Researcher: The target is a bacterial cyclic pyranopterin monophosphate synthase, with this sequence: MSKLTHLDDHGRAKMVDVSPKPDTTRTAIARGEVWMKKETLGLIRAGQIKKGDVLTVAQIAGITASKRTSDLIPLCHPLPLSKVDIDLVLDDALPGVVITATVKVTGKTGVEMEALTAVSIAALTVYDMAKAAEKTMRIQNICLLEKHGGTSGDVINQP

The starting design is a 65-residue minibinder: NRALRREAAKSVLRSLRRFFLGDDDDDDDDLDNLTDDEIAETLRLGAMFADLLSSGIEFSVRRRQ

The two are predicted to dock like this:
């Protein structure tokens, strides 16, 4: 038996409020890394990857992947995403490429899987474009950083 | 139609450079040497970009700085 407050203190029937979730602006931010040798990172920075500009191609791929998340993750439904930002930073200390995806929708469902998918495919695209220069790159540390707008509250993780 | 596909691929690359890199004064000489595979890859990338532009999704432009 659930913990329903079916009756008030006087024994009268009490209606349970089952109002549906409101539409809200829902945001998710995910992060990931492509670790690589400094030499490979240098080729990316100098625009010397033969296949084209790594950051441009990875951004296009990641944005496309976020809108197609339901094609890849079986229990995700298609969502009418309003914004997808993919930021790729060439990080000499890692060394490698740090990828951050920010995804927004207005609706009843969060977009954390869309953000994670965007990062994952952008990372694979960086790997694919640079693999002639290095076959030992690592895609690593893919995680959700922040989630906002859900009824269960915000999530903010440390990277 | 290979010549037409090459010119379309060059147009895609110019558009991508302007949009993502802000490069309005690029050197186009390297665009004349695209291989058949590079032409096909470029045209597919262009189709993906066109689809994103038509999707209604807002996305920001990244600059290499």
């Amino acid at each position: 038996m659930s913990k329903l407050t079916h009756l008030d203190d006087h024994g009268r029937a009490k209606m349970v409020d089952v109002s549906p979730k409101p539409d809200t602006t829902r945001t998710a931010i995910a992060r990931g890394e492509v670790w690589m040798k400094k030499e490979t990172l240098g080729l990316i920075r100098a625009g010397q990857i033969k296949k084209g500009d790594v950051l441009t191609v990875a951004q296009i791929a990641g944005i496309t992947a976020s809108k197609r998340t339901s094609d890849l993750i079986p229990l995700c439904h298609p969502l009418p995403l309003s914004k997808v930002d993919i930021d790729l930073v060439l990080d000499d200390a890692l060394p490698g490429v740090v990828i951050t995806a920010t995804v927004k929708v207005t609706g009843k469902t969060g977009v954390e899987m869309e953000a994670l998918t965007a990062v994952s495919i952008a990372a694979l695209t960086v790997y694919d474009m640079a693999k002639a220069a290095e076959k030992t790159m690592r895609i690593q540390n893919i995680c959700l950083l922040e989630k906002h707008g859900g009824t269960s509250g915000d999530v903010i993780n440390q990277p | 139609n290979r010549a037409l596909r090459r010119e379309a691929a060059k147009s895609v690359l110019r558009s991508l450079r302007r949009f993502f890199l802000g490069d309005d004064d690029d050197d186009d000489d390297d665009l004349d040497n695209l291989t058949d595979d590079e032409i096909a890859e470029t045209l597919r990338l262009g189709a993906m970009f066109a689809d994103l532009l038509s999707s209604g999704i807002e996305f920001s432009v990244r600059r290499r700085q």

Where do they meet?

Modeller: Along a target helix and the strand beside it. The binder's helices cover target Ile60 and its neighbours, while a binder strand runs along the target strand from Ser82 to Leu88. The structures and outcomes here are all computed, with no experimental check.

Researcher: In the first round, how would the binder swaps Phe20Thr and Ser55Asp change the interaction?

Modeller: They are predicted to weaken it greatly. Phe20 rests against target Thr56, Gln59 and Ile60, while Ser55 only grazes target Lys67. The variant has no reliable placement. Losing the large ring is a plausible cause, but the swaps come together, so neither can be singled out.

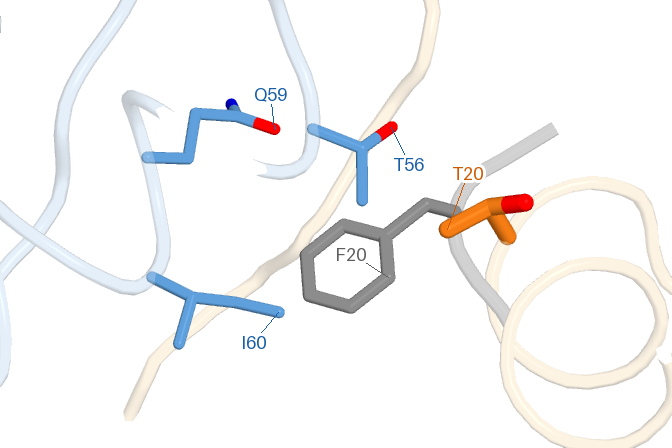
Phe20Thr beside target Thr56, Gln59 and Ile60, with the old side chain gray, the new one orange and target residues blue. In every panel, a dashed line is a polar contact in that particular model; a bond that most other predictions lack is treated as absent in the text.

Researcher: True or false: the Glu58Leu variant binds less tightly than the starting design.

Modeller: True, far less tightly in the prediction. Glu58, on the binder's strand, makes backbone hydrogen bonds with target Ser82 and Val84 and a salt bridge with target Lys83. Leucine cannot pair with that charge, which may be why no dependable complex emerges.

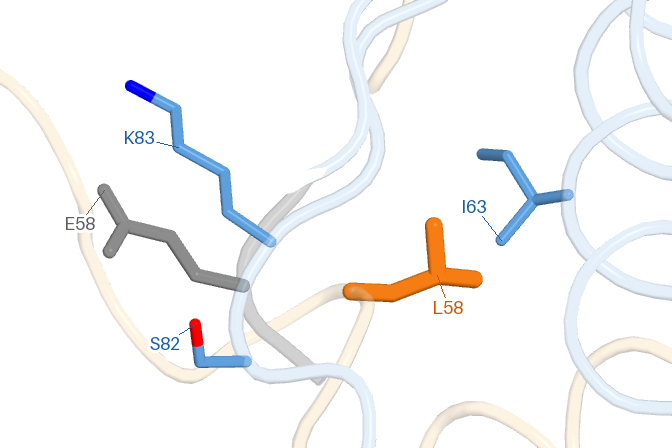
Glu58Leu laid onto the earlier design's pose, near target Ile63, Ser82 and Lys83.

Researcher: Does Arg63Gln gain or lose affinity?

Modeller: It gains predicted affinity. Arg63, further along the binder's strand, has no stable contact. Glutamine lies against target Leu55 and Gln59 and hydrogen-bonds to target Thr56 and Gln59. Binder Ser60 gains backbone bonds with target Val84 and Ile86, and binder Val61 reaches target Gln59, although binder Phe49 and Leu52 leave target Ile60. The shorter, neutral amide seems to let the strand seat better. This becomes the best design so far.

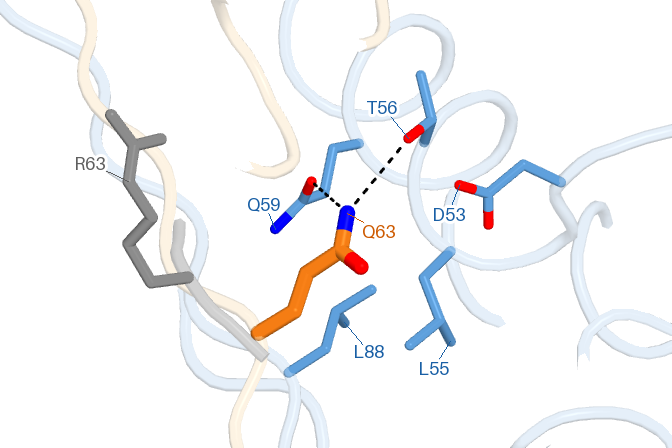
Arg63Gln with the old binder laid onto the new pose, near target Asp53, Leu55, Thr56, Gln59 and Leu88.

Researcher: Predict the consequence of Val61Ile on that new background.

Modeller: Probably much weaker engagement. Valine touches target Gln59, but isoleucine finds no lasting partner. Binder Arg62 stops resting on target Asp87, while binder Phe49 and Leu52 return to target Ile60. The extra carbon may push the strand out of its snug position.

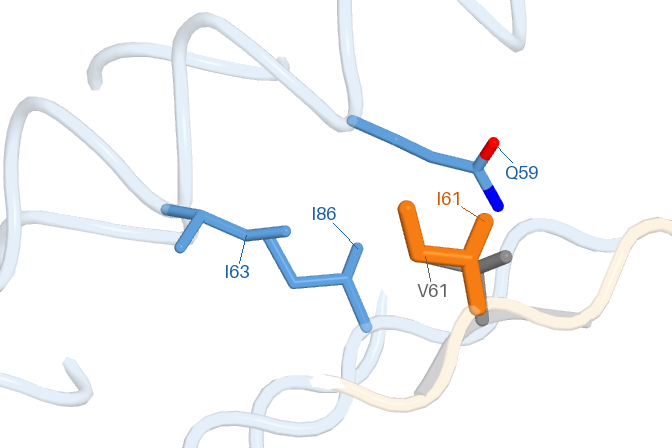
Val61Ile near target Gln59, Ile63 and Ile86.

Researcher: If Glu58Tyr were the only difference from the best design so far, would binding remain the same?

Modeller: No, it is expected to fall sharply. Glu58 still pairs with the target's backbone and lies along target Lys83, though without a steady salt bridge in this design. With tyrosine, the binder's position becomes uncertain. A bulky, neutral ring seems a poor substitute for an acid beside lysine.

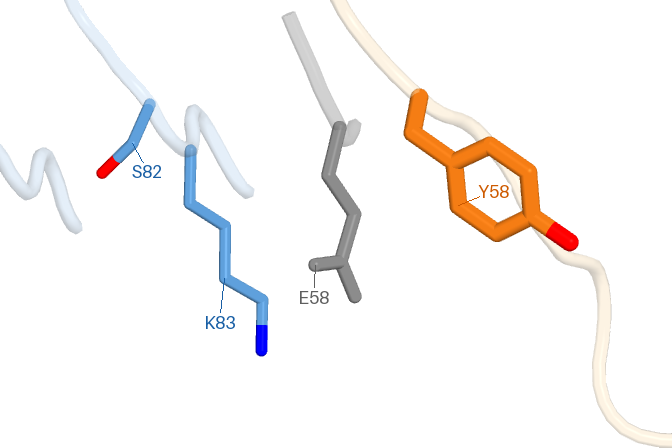
Glu58Tyr laid onto the earlier design's pose, near target Ser82 and Lys83.

Researcher: How would Glu58His together with Gln63Phe change the interaction?

Modeller: They would weaken it greatly, by the prediction, leaving no trustworthy arrangement. Histidine removes the acid beside target Lys83, and phenylalanine cannot make glutamine's hydrogen bonds to target Thr56 and Gln59. Either loss could be enough.

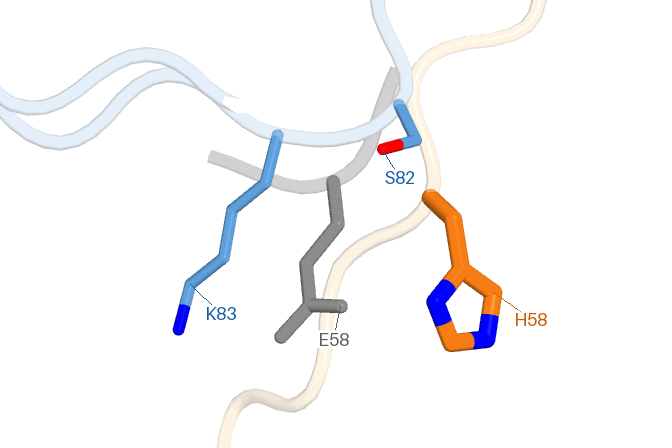
Glu58His laid onto the earlier design's pose, near target Ser82 and Lys83.

Researcher: True or false: Glu38Ala with Gln65Glu binds less tightly than the best design so far.

Modeller: True, the computed binding is far weaker, with no settled complex. Glu38, on the binder's second helix, forms a salt bridge with target Lys50 in the starting design but now only brushes it. Gln65, the binder's last residue, skims target Arg45 and Leu90. Such light contacts don't explain so large a drop.

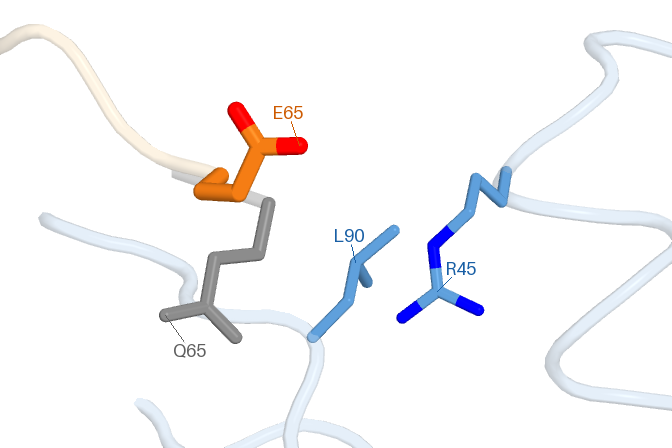
Gln65Glu near target Arg45 and Leu90.

Researcher: Does Glu38Asp alone gain or lose affinity?

Modeller: It loses a great deal of predicted affinity, and the binder cannot be placed reliably. Aspartate keeps the charge but has less reach toward target Lys50. It also favors helices less than glutamate does, though the faint original contact leaves the cause open.

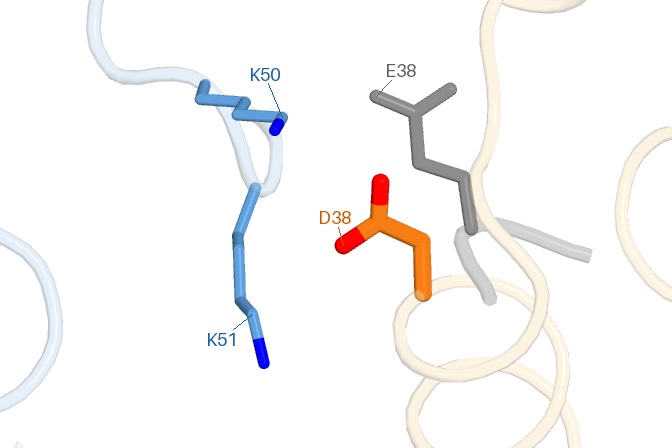
Glu38Asp near target Lys50 and Lys51.

Researcher: Predict what Glu58Gln does to target engagement.

Modeller: It probably weakens it severely. Glutamine is nearly glutamate's shape and could in principle keep the backbone bonds to target Ser82 and Val84, yet no convincing complex forms. That suggests the negative charge beside target Lys83 matters.

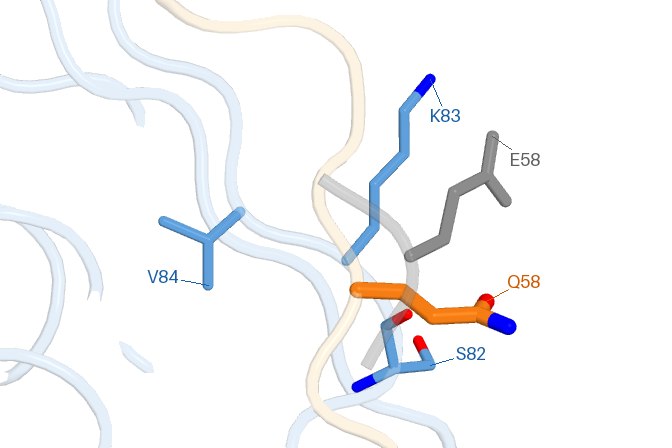
Glu58Gln laid onto the earlier design's pose, near target Ser82, Lys83 and Val84.

Researcher: If Ile57Val were the only difference, would binding remain the same?

Modeller: No, the prediction is a steep decrease. Ile57, in the loop leading into the binder's strand, nestles among target Lys67, Leu81, Lys83 and Val84. With valine, the docking is uncertain. One carbon fewer may underfill that hollow and loosen the start of the strand.

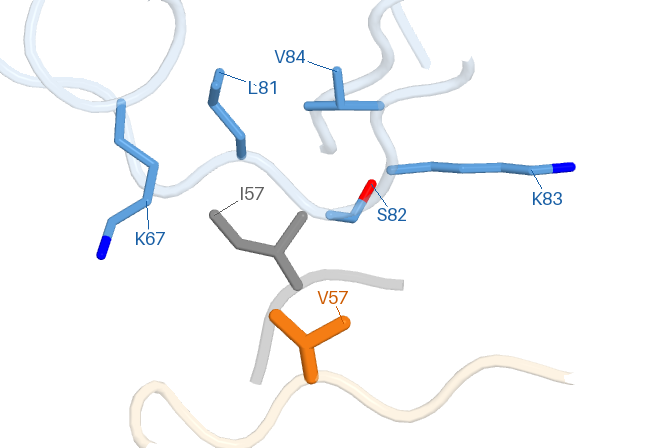
Ile57Val laid onto the earlier design's pose, near target Lys67, Leu81, Ser82, Lys83 and Val84.

Researcher: How would Gln63Leu change the interaction?

Modeller: It is predicted to weaken it considerably. Leucine still touches target Leu55 but loses the hydrogen bonds to target Thr56 and Gln59. Binder Ser60 gives up its backbone bonds with target Val84 and Ile86, and binder Val61 leaves target Gln59. Binder Phe49 and Leu52 regain target Ile60, and binder Arg64 meets target Asp87, without making up the loss. This largely undoes what glutamine brings, suggesting its polar tip helps hold the strand in place.

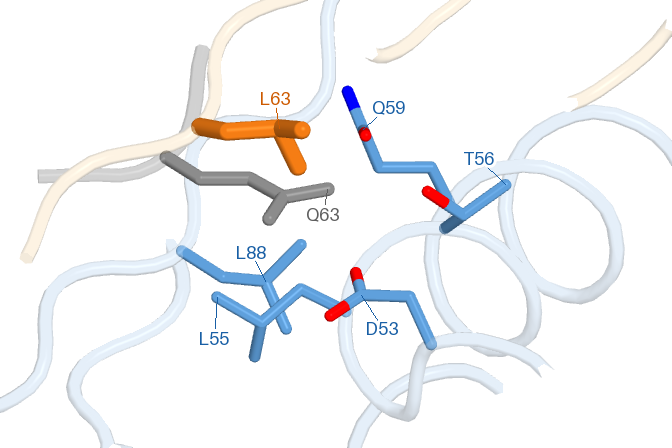
Gln63Leu near target Asp53, Leu55, Thr56, Gln59 and Leu88.

Researcher: True or false: Phe20Leu with Glu38Ile binds less tightly than the best design so far.

Modeller: True, much less tightly as modelled, and without a clear placement. Leucine offers less surface than phenylalanine to target Thr56, Gln59 and Ile60, while isoleucine removes the acid near target Lys50. Since changing Glu38 alone can cause a large drop, this round doesn't establish that the ring is essential.

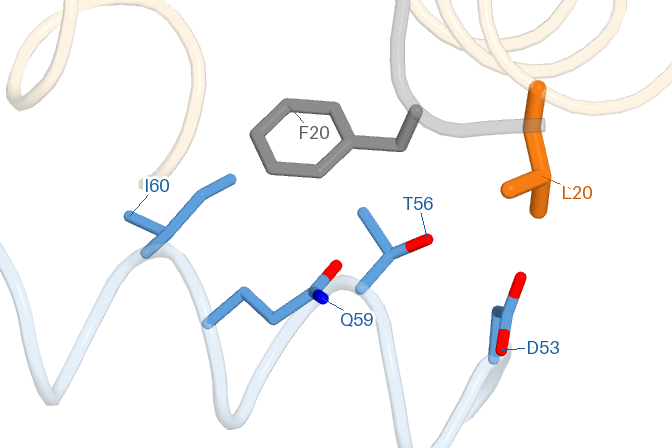
Phe20Leu laid onto the earlier design's pose, near target Asp53, Thr56, Gln59 and Ile60.

Researcher: Does Leu53Gln gain or lose affinity?

Modeller: It gains affinity in the prediction. Position 53 is on the binder's second helix, and neither side chain keeps any contact with the target, so the interface doesn't explain the gain. A polar residue may simply suit that part of the binder. The swap joins Gln63 in the best design so far.

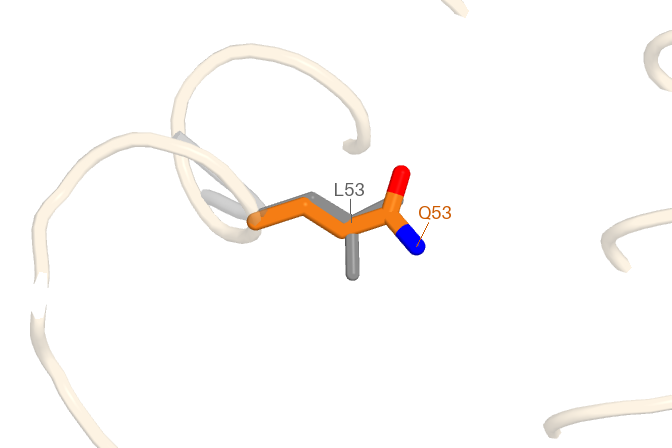
Leu53Gln, with no target residue close enough to be drawn.

Researcher: Predict the consequence of Glu58Asp.

Modeller: Probably far weaker engagement, with no well-defined complex. Aspartate keeps the charge, but is shorter than the glutamate that lies along target Lys83. Taken with the other swaps here, this suggests the position needs both length and negative charge.

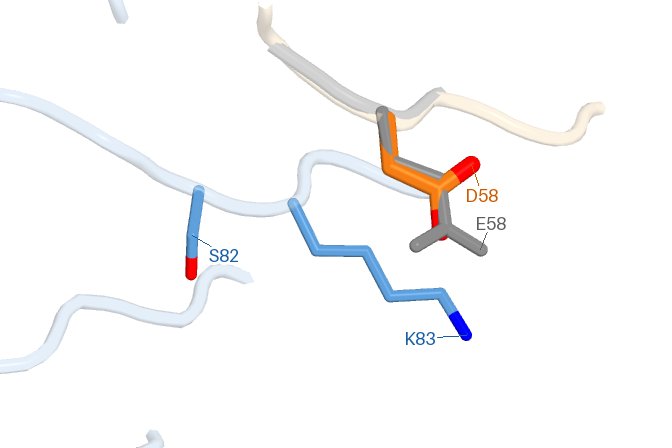
Glu58Asp near target Ser82 and Lys83.

Researcher: If Ser60Tyr and Arg62His were the only differences, would binding remain the same?

Modeller: No, computed binding drops heavily. Tyrosine leans on target Asp85 and keeps the backbone bond with target Val84, but loses serine's side-chain bond to target Asp85 and the backbone bond with target Ile86. Histidine keeps none of arginine's contacts, including the salt bridge with target Asp87 and backbone bonds with target Ile86 and Leu88. Binder Val61 and Gln63 also lose contacts, while binder Phe49 and Leu52 return to target Ile60. The strand appears to peel away, though either swap could be responsible.

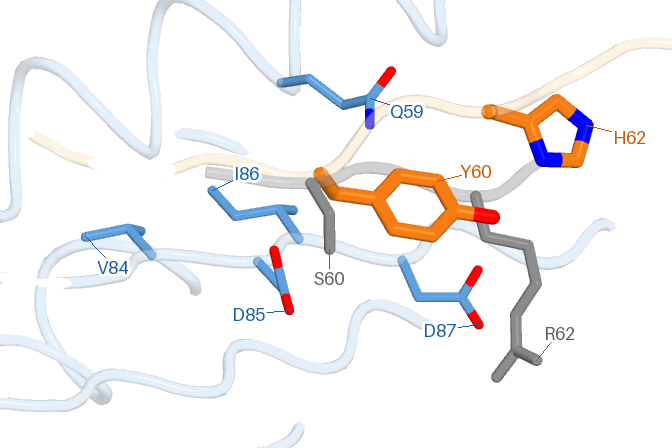
Ser60Tyr and Arg62His near target Gln59, Val84, Asp85, Ile86 and Asp87.

Researcher: How would Asp25Asn with Phe59Leu change the interaction?

Modeller: They are predicted to strengthen it. Binder position 25, in a loop, has no regular target contact either way. On the binder's strand, Phe59 presses against target Ile63, whereas leucine only lightly touches target Ile63 and Val84. Binder Arg64 gains a salt bridge with target Asp87, and binder Ser60 trades its backbone bond to target Asp85 for close side contact. A smaller side chain may let the strand settle, but neither swap is tested alone. Both are kept.

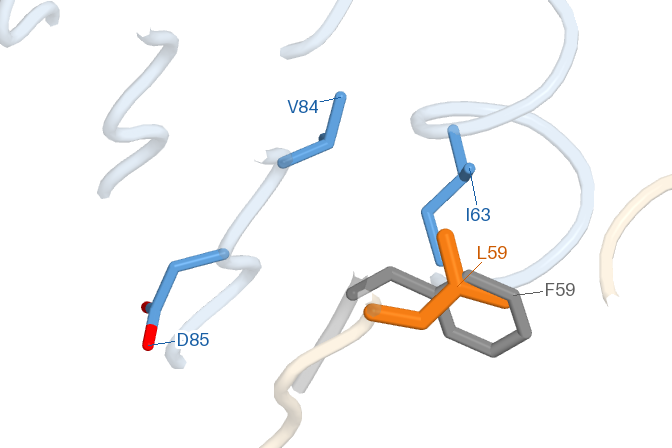
Phe59Leu near target Ile63, Val84 and Asp85.

Researcher: Which design is best overall?

Modeller: That last one, carrying Asp25Asn, Leu53Gln, Phe59Leu and Arg63Gln. Its modelled interface is confident, and it is predicted to bind far better than the starting design. Its sequence is: NRALRREAAKSVLRSLRRFFLGDDNDDDDDLDNLTDDEIAETLRLGAMFADLQSSGIELSVRQRQ

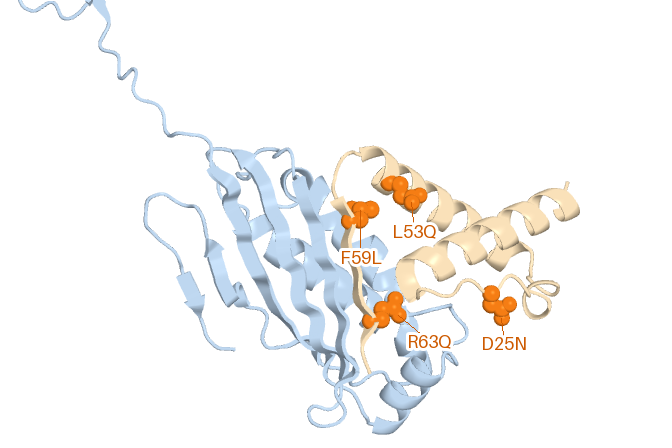
The final complex, with the target pale blue, the binder pale orange and side chains that differ from the start as orange spheres.

Researcher: So what does this target want from a binder?

Modeller: The predictions favor a binder strand paired backbone to backbone with the target from Ser82 to Leu90. Along it, they favor glutamate at 58 for target Lys83, a small hydrogen-bonding serine at 60 for target Asp85, compact valine at 61, arginines at 62 and 64 for target Asp87, and glutamine at 63 for target Thr56 and Gln59. Binder Ile57 fills the hollow by target Leu81, while binder Phe20, Leu45, Met48 and Leu52 give hydrophobic cover to the target helix around Ile60 and Ile63.

They disfavor shortening or neutralizing binder Glu58, shrinking Ile57, enlarging Val61, making position 63 hydrophobic and, for less clear reasons, replacing Glu38. Extra helix contact with target Ile60 does not appear to compensate for a loosened strand.